The target is an IrrE N-terminal-like domain-containing protein from Listeria.

Target sequence: MWVKKEVADLINKHGTNEPVELCDILGILLISWDMHEDMNGIYKYLRRNKLIYYNNRLPEHRVRFVIAHELAHAILHPNSNAAYLRNTSWTMLSKAEKQAHEFATYLLIHGINRSDYETKKNLLRAIGIPMEMERFI

Starting nanobody, numbered sequentially along the chain: QVQLQESGGGLVQAGGSLRLSCAASGSITTFRPMGWYRQAPGKQREFVAISGNRNIVYAGSVKGRFTISRDNAKNTVYLQMNSLEPEDTAVYYCNVNIRGQQYWGQGTQVTVSA

Predicted structure:
């Protein structure tokens, strides 16, 4: 799949799969912002600045995935603004949002030995990836 | 480990100025974006300003009154706060993100009296 290849290439180029480190390397600013409970994060491209806003109300274990999701927009859809909404069904997601979910999942699971986990769900829980992403693993 | 130490808070009259400092120490090997947030009693922590490698962003409520600056040789970020208003009263926190971990200082109190 081309998204998985893009993730692998990104990691090989920069030597890390950590979303926050990748943002530092790529000059993407991360801003914690008070948002409506229905929003997880926003990617903005503004005056040649790449900005990721993440909801300051997120559970701590979810922050890394939300940042990885918005980073996907900075890599795959860099000139388009995007919002990651809570509780959107898979069939209602845009192609871009599906790609961002796929990207974030592959980024965070990179280099993990699946045999260290009894189930796919245990792996997702341990890493902080939403259960709906089981479709990608 | 990264340690952040804020200083420069205090009591000031409306219209006055303060300069906050945040020194970062520990395992910082390269330039990292550093920012300021604040939290008033009973409110959520809110964004104030962030200094990245080539860009600076301010919250709308402080733009034109506050200036973020940086001394990379000292791993220190500053917040010059001018034309202070009582609504600026809060605990101010420094923030840096390193290797997927967010680091916060202990905070410094800023109190602006009418």
């Amino acid at each position: 799949m081309w998204v998985k290849k893009e993730v692998a290439d990104l990691i090989n180029k920069h030597g890390t799969n950590e979303p926050v480190e990748l943002c530092d390397i790529l000059g993407i600013l991360l801003i914690s912002w008070d948002m409506h409970e229905d929003m997880n994060g926003i990617y903005k491209y503004l005056r040649r600045n790449k900005l990721i806003y993440y909801n300051n109300r997120l559970p701590e274990h979810r922050v890394r995935f939300v940042i990885a999701h918005e980073l996907a927009h900075a890599i795959l859809h860099p000139n388009s603004n995007a919002a990651y909404l809570r509780n959107t069904s898979w069939t209602m997601l845009s192609k871009a949002e599906k790609q961002a979910h796929e990207f974030a999942t592959y980024l965070l699971i990179h280099g993990i030995n699946r045999s260290d986990y009894e189930t796919k769900k245990n792996l997702l829980r341990a890493i902080g990836i939403p259960m709906e992403m089981e479709r990608f693993i | 480990q990264v340690q952040l130490q804020e200083s420069g808070g205090g009591l000031v009259q409306a219209g006055g100025s303060l300069r906050l400092s945040c020194a970062a120490s520990g395992s910082i090997t390269t330039f990292r974006p550093m920012g300021w947030y604040r939290q008033a009693p009973g409110k959520q922590r809110e964004f104030v300003a962030i200094s990245g490698n080539r860009n600076i962003v301010y919250a709308g409520s402080v733009k034109g009154r506050f200036t973020i600056s940086r001394d990379n040789a000292k791993n220190t970020v500053y917040l010059q706060m001018n034309s202070l208003e009582p609504e600026d009263t809060a605990v101010y926190y420094c923030n840096v993100n390193i290797r997927g971990q967010q680091y916060w200082g202990q905070g410094t109190q800023v109190t602006v009296s009418a």

None of these binders has been made or assayed, so every structure and binding effect is a prediction.

## Aspartate at 33

What does P33D do in the binder's CDR1 loop? It is predicted to impair binding. The proline rests against target D24 and L29, whereas the variant cannot be placed reliably. Repulsion between the new aspartate and D24 is a plausible cause. The starting design remains the reference, the best so far and the basis for the next variant.

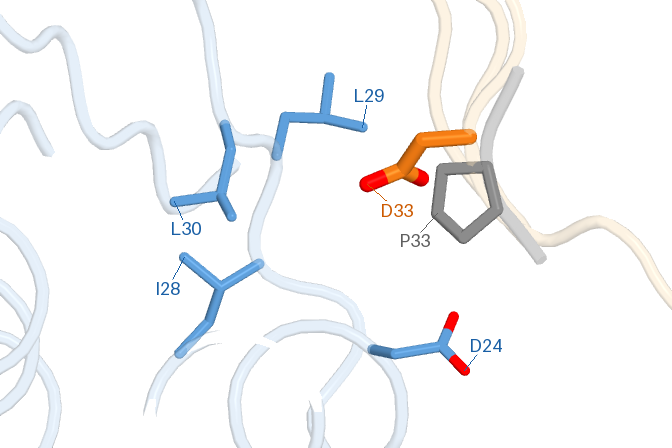
P33D near target D24, L29 and L30, with the old side chain in gray, the new one in orange and target residues in blue. These views use one predicted model apiece and draw its polar contacts as dashes; some don't hold up in repeat predictions, and the text doesn't count them.

## Aspartate at 55

How about N55D, in CDR2? This mutation is expected to hurt. Binder N55 lies against target L29 and hydrogen-bonds to target N49. Aspartate has a similar shape, but its side chain is charged and cannot donate a hydrogen bond, which may explain why no clear binding mode emerges.

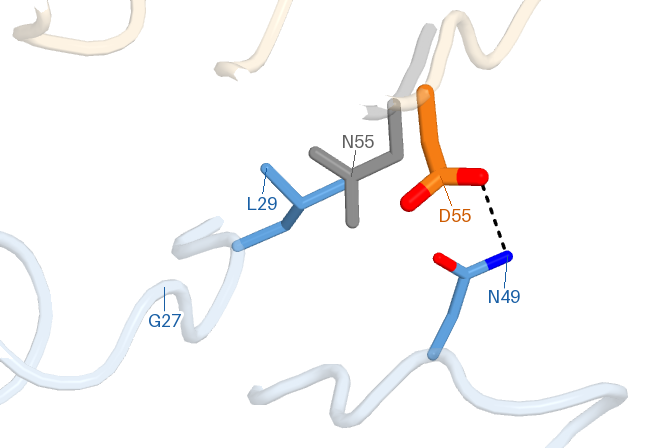
N55D beside target G27, L29 and N49.

## Positions 32, 33 and 102

What if R32D, P33D and Q102L come together? Predicted affinity is lower. In the reference, binder R32 forms a salt bridge with target D24, P33 touches that same residue, and binder Q102 hydrogen-bonds to target Y54. The variant's placement is uncertain, but two acids near D24 and a leucine unable to bond with Y54 are all suspects.

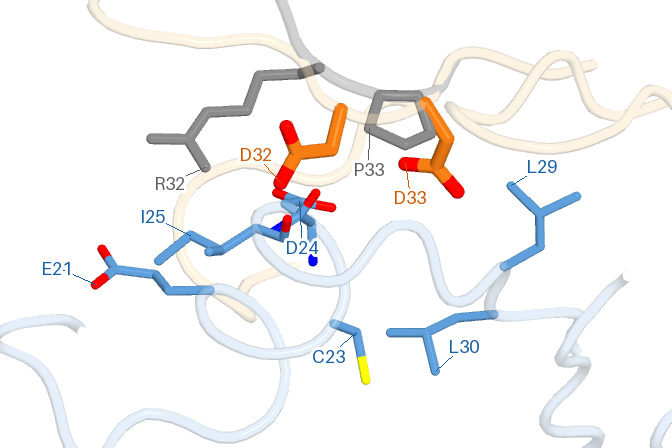
R32D and P33D overlaid on the reference pose, near target E21, D24 and L29.

## Moving a proline

How does P33I fare with G52P? By the model, this variant is less likely to bind. Binder P33 contacts target D24 and L29, while G52 in CDR2 only grazes L29. Branched isoleucine may fit poorly, or proline may distort CDR2; there is no dependable pose to tell us.

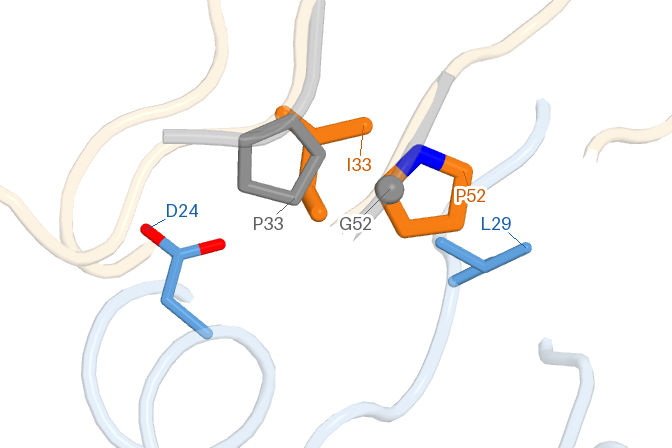
P33I and G52P overlaid on the reference pose, with target D24 and L29.

## Phenylalanine at 97

Does N97F suit CDR3? The mutation is predicted to be deleterious. Binder N97 sits against V20 on a target helix. The model finds no convincing complex with phenylalanine, perhaps because the rigid ring is too bulky for that spot.

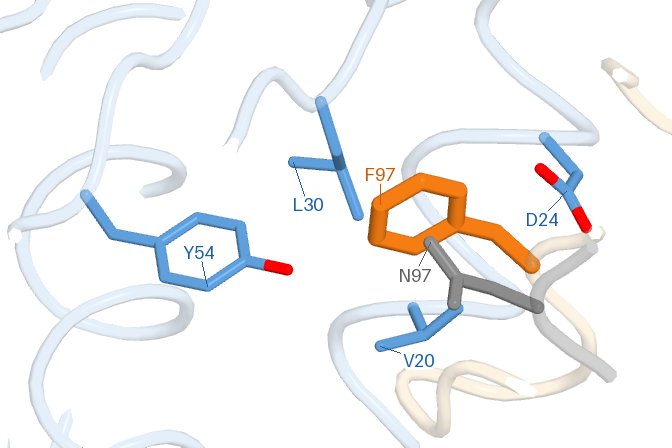
N97F overlaid on the reference pose, among target V20, L30 and Y54.

## Asparagine at 32

What happens with R32N alone? It is expected to hurt binding. Asparagine is short and neutral, so it cannot reproduce the arginine's salt bridge to target D24. The binder's placement becomes uncertain, suggesting that this charge pair helps anchor CDR1.

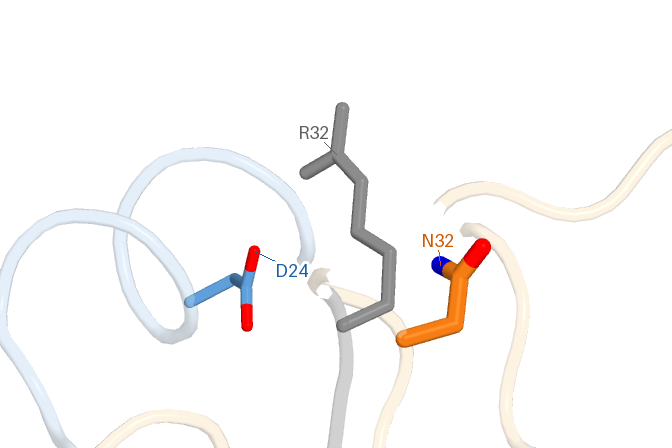
R32N next to target D24.

## Positions 33 and 53

And P33A combined with N53R? Predicted affinity is much higher, and this variant becomes the reference. Where the proline leaned on target D24 and L29, alanine hydrogen-bonds to D24 through its backbone, probably using the NH that proline lacks. Binder position 53, previously without a steady partner, now bonds to the backbone of D24, and binder V57 meets target N49. Neither mutation can be credited separately.

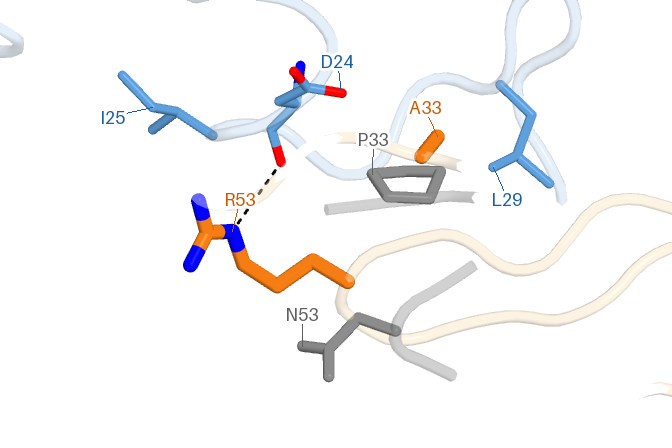
P33A and N53R with target D24, I25 and L29.

## Positions 34, 53 and 55

What comes of M34W, R53E and N55I? Together they are predicted to impair binding severely. Binder E53 loses the arginine's bond to the target D24 backbone. Binder I55 gives up hydrogen bonds to target G27 and N49, settling against L46, R47 and N49 as the pose shifts. Binder R32 also loses its salt bridge to D24. Position 34 has no steady target contact either way, though tryptophan could disturb the nanobody's fold.

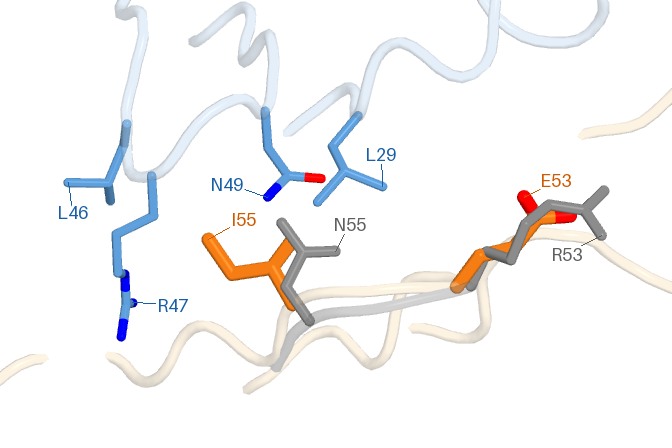
R53E and N55I near target L46, R47 and N49, with the reference overlaid on the new pose.

## Positions 99 and 100

How does CDR3 respond to R99L with G100P? The model makes this variant far less likely to bind. Binder R99 forms salt bridges with target E18 and E21, while G100 just brushes target V20, V63 and R64. No trustworthy pose remains, possibly because leucine removes the charge, proline restricts the loop, or both.

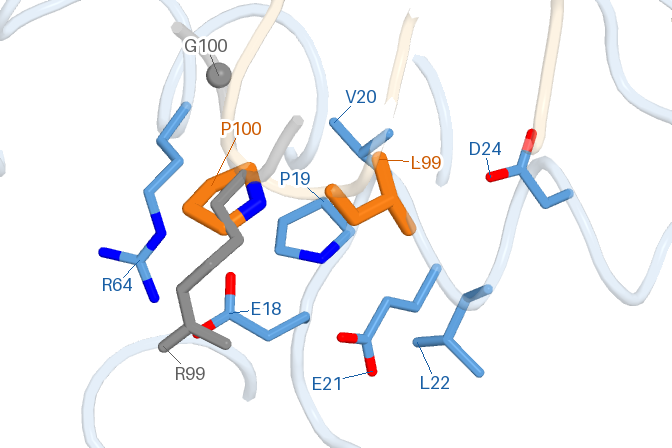
R99L and G100P overlaid on the reference pose, near target E18, E21 and R64.

## Leucine at 97

What does N97L bring? It is predicted to improve binding and is carried into the reference. The asparagine, by now hydrogen-bonded to target Y54, gives way to a leucine nestled among target V20, L30, Y54 and I67. This hydrophobic patch seems to accommodate leucine better than the larger phenylalanine, although that was tried in the starting design.

Elsewhere, binder R32, Q101 and Q102 gain contacts with target V20, E60 and S32, respectively. Binder R53 loses its bond to target D24, and R99 its salt bridge to target E21.

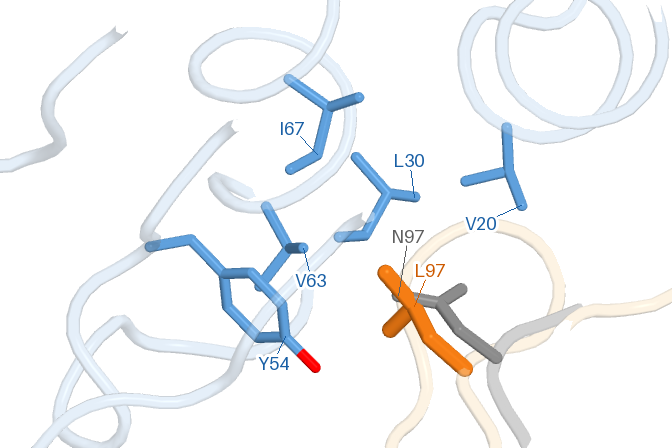
N97L among target V20, L30, Y54 and I67.

## Leucine at 101

What about another leucine, Q101L? Predicted affinity falls sharply. Binder Q101 lies against target E60, but leucine finds no lasting partner. The pose shifts, and binder Q102 loses its hydrogen bond to target S32. A polar side chain is probably the better neighbor for that glutamate.

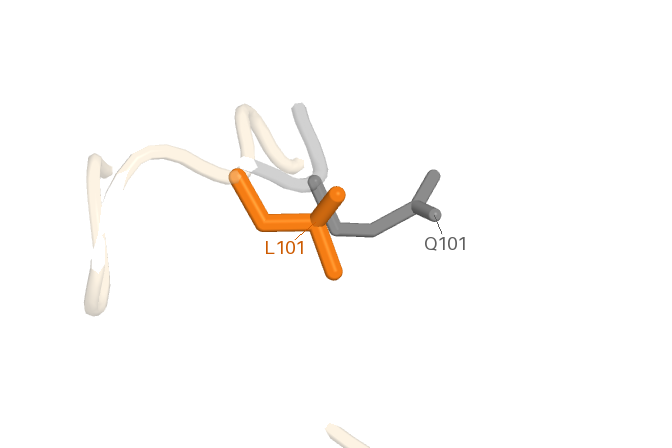
Q101L, with the reference overlaid on the new pose and no target residue near enough to draw.

## Positions 31, 33 and 102

How do F31G, A33Q and Q102E work together? They are expected to help, and all three enter the reference. Binder A33 by now only skims target D24. Glutamine hydrogen-bonds to D24 through both backbone and side chain, bonds to the backbone of target I28 and L30, and lies against L29 and L30.

Binder position 31 hardly contacts the target either way, while E102 keeps bonds to target S32 and Y54 but drops one to N56. Binder R53 also settles against target D24 and I25. The contacts point to Q33, but no variant isolates its effect.

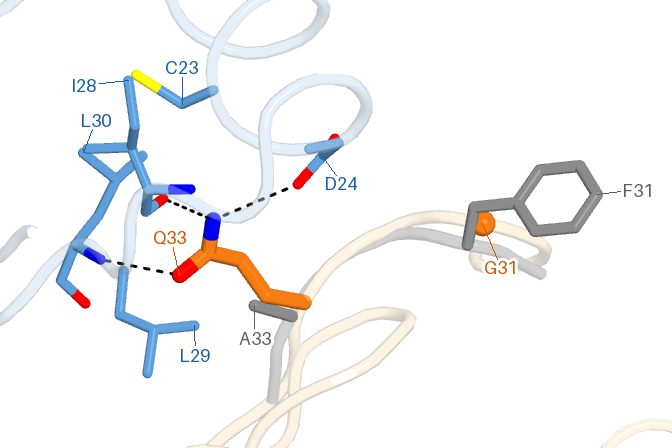
F31G and A33Q with target D24, I28, L29 and L30.

## Positions 33, 97 and 102

Where do Q33L, L97S and E102Q lead? The combination is predicted to be deleterious. The binder docks differently, with L33 against target E18, V20 and E21 and the glutamine's hydrogen bonds gone. Binder S97 and Q102 make only glancing contacts, leaving target Y54 behind. Since earlier references carried Q102, the changes at 33 and 97 look the likelier causes.

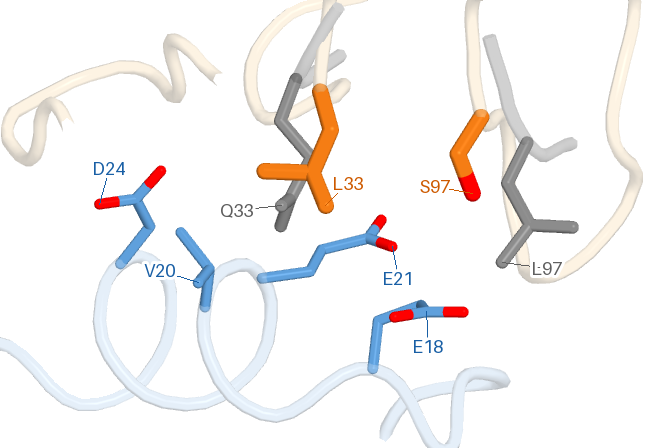
Q33L and L97S near target E18, V20 and E21, with the reference overlaid on the new pose.

## Positions 32, 33 and 99

What is the effect of R32N, Q33W and R99D? They are expected to hurt considerably. In the reference, binder R32 pairs with target E21 and D24, and binder R99 with target E18. The variant, which cannot be docked with confidence, removes both positive charges and puts a bulky ring in place of the hydrogen-bonding glutamine. R99 does lie near the like-charged target R64, but any relief from replacing it appears outweighed.

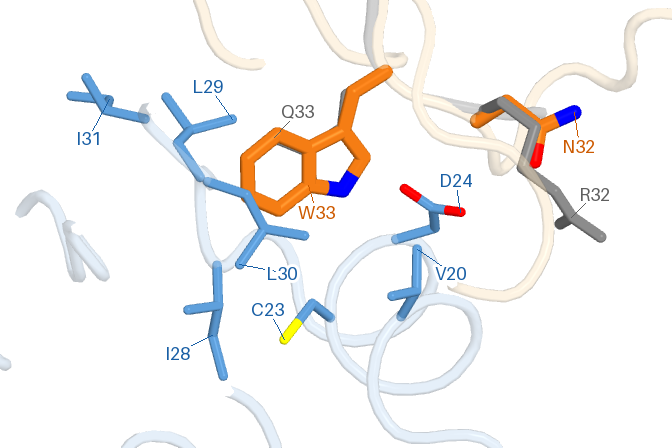
R32N and Q33W overlaid on the reference pose, near target D24, I28 and L30.

## Positions 52, 54 and 97

Do G52N, R54L and L97P suit this surface? Binding is much less likely, by the model. Binder N52 gains a hydrogen bond to the target I28 backbone, but L54 loses the arginine's bond to the target I25 backbone. Proline touches target L30 instead of V20 and Y54, and binder Q33 loses its side-chain bonds to D24 and I28. The new contacts apparently cannot make up for the old.

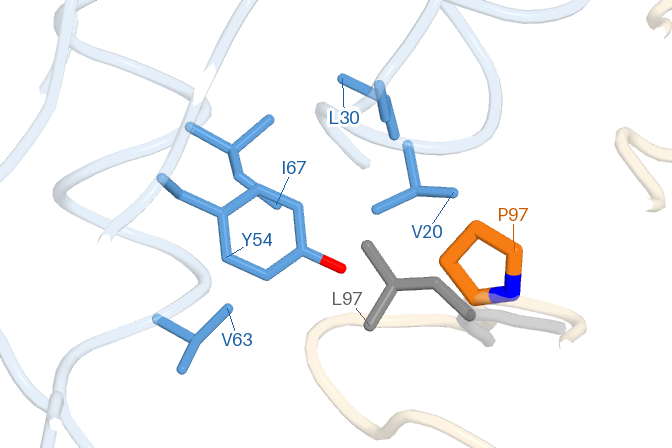
L97P among target V20, L30 and Y54.

## Positions 31, 53 and 54

What follows from G31Y, R53N and R54G? The set is predicted to be strongly deleterious. Binder N53 bonds to the target G27 backbone, whereas arginine rested on D24 and I25. The bond from binder position 54 to I25 disappears, and Y31 finds no steady partner. As the pose shifts, binder Q33 loses its bonds to target D24 and I28, hinting that the CDR2 arginines help hold CDR1 in place.

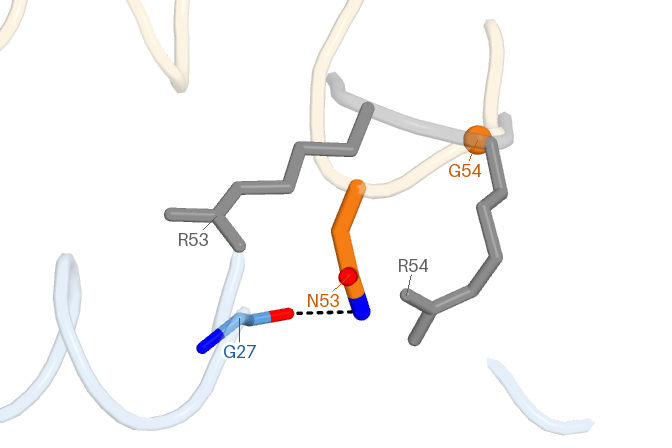
R53N and R54G near target G27, with the reference overlaid on the new pose.

## What this target wants

The best design carries F31G, P33Q, N53R, N97L and Q102E. Its interface is modelled with confidence, and its predicted affinity is far higher than the starting nanobody's.

Final sequence: QVQLQESGGGLVQAGGSLRLSCAASGSITTGRQMGWYRQAPGKQREFVAISGRRNIVYAGSVKGRFTISRDNAKNTVYLQMNSLEPEDTAVYYCNVLIRGQEYWGQGTQVTVSA

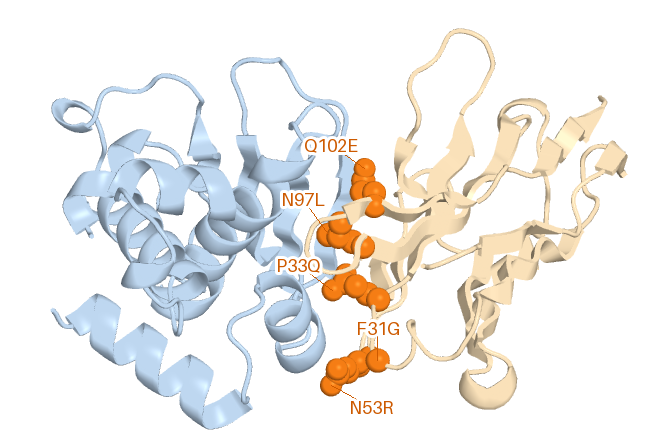
The final complex, with the target in pale blue, the binder in pale orange and side chains that differ from the start as orange spheres.

The predictions favor arginines at binder positions 32 and 99, facing the target's acidic E18, E21 and D24. They also favor glutamine at 33 to reach D24 and the nearby target backbone, and arginines at 53 and 54 beside target I25, though these three were only changed in combination. Position 97 does best with leucine, a medium-sized hydrophobic side chain, against target V20 and Y54.

Around this center, the preferred binder residues are polar: N55 at target N49, Q101 at target E60, and glutamate or glutamine at 102 for target S32 and Y54. The binder's framework aromatics Y37 and F47, never varied, cover the target strand from I31 to W33.

The model disfavors acids at binder positions 33 and 55, phenylalanine at 97, leucine at 101 and removal of the interface arginines. Every variant that adds a loop proline also has lower predicted affinity, although each carries other mutations too.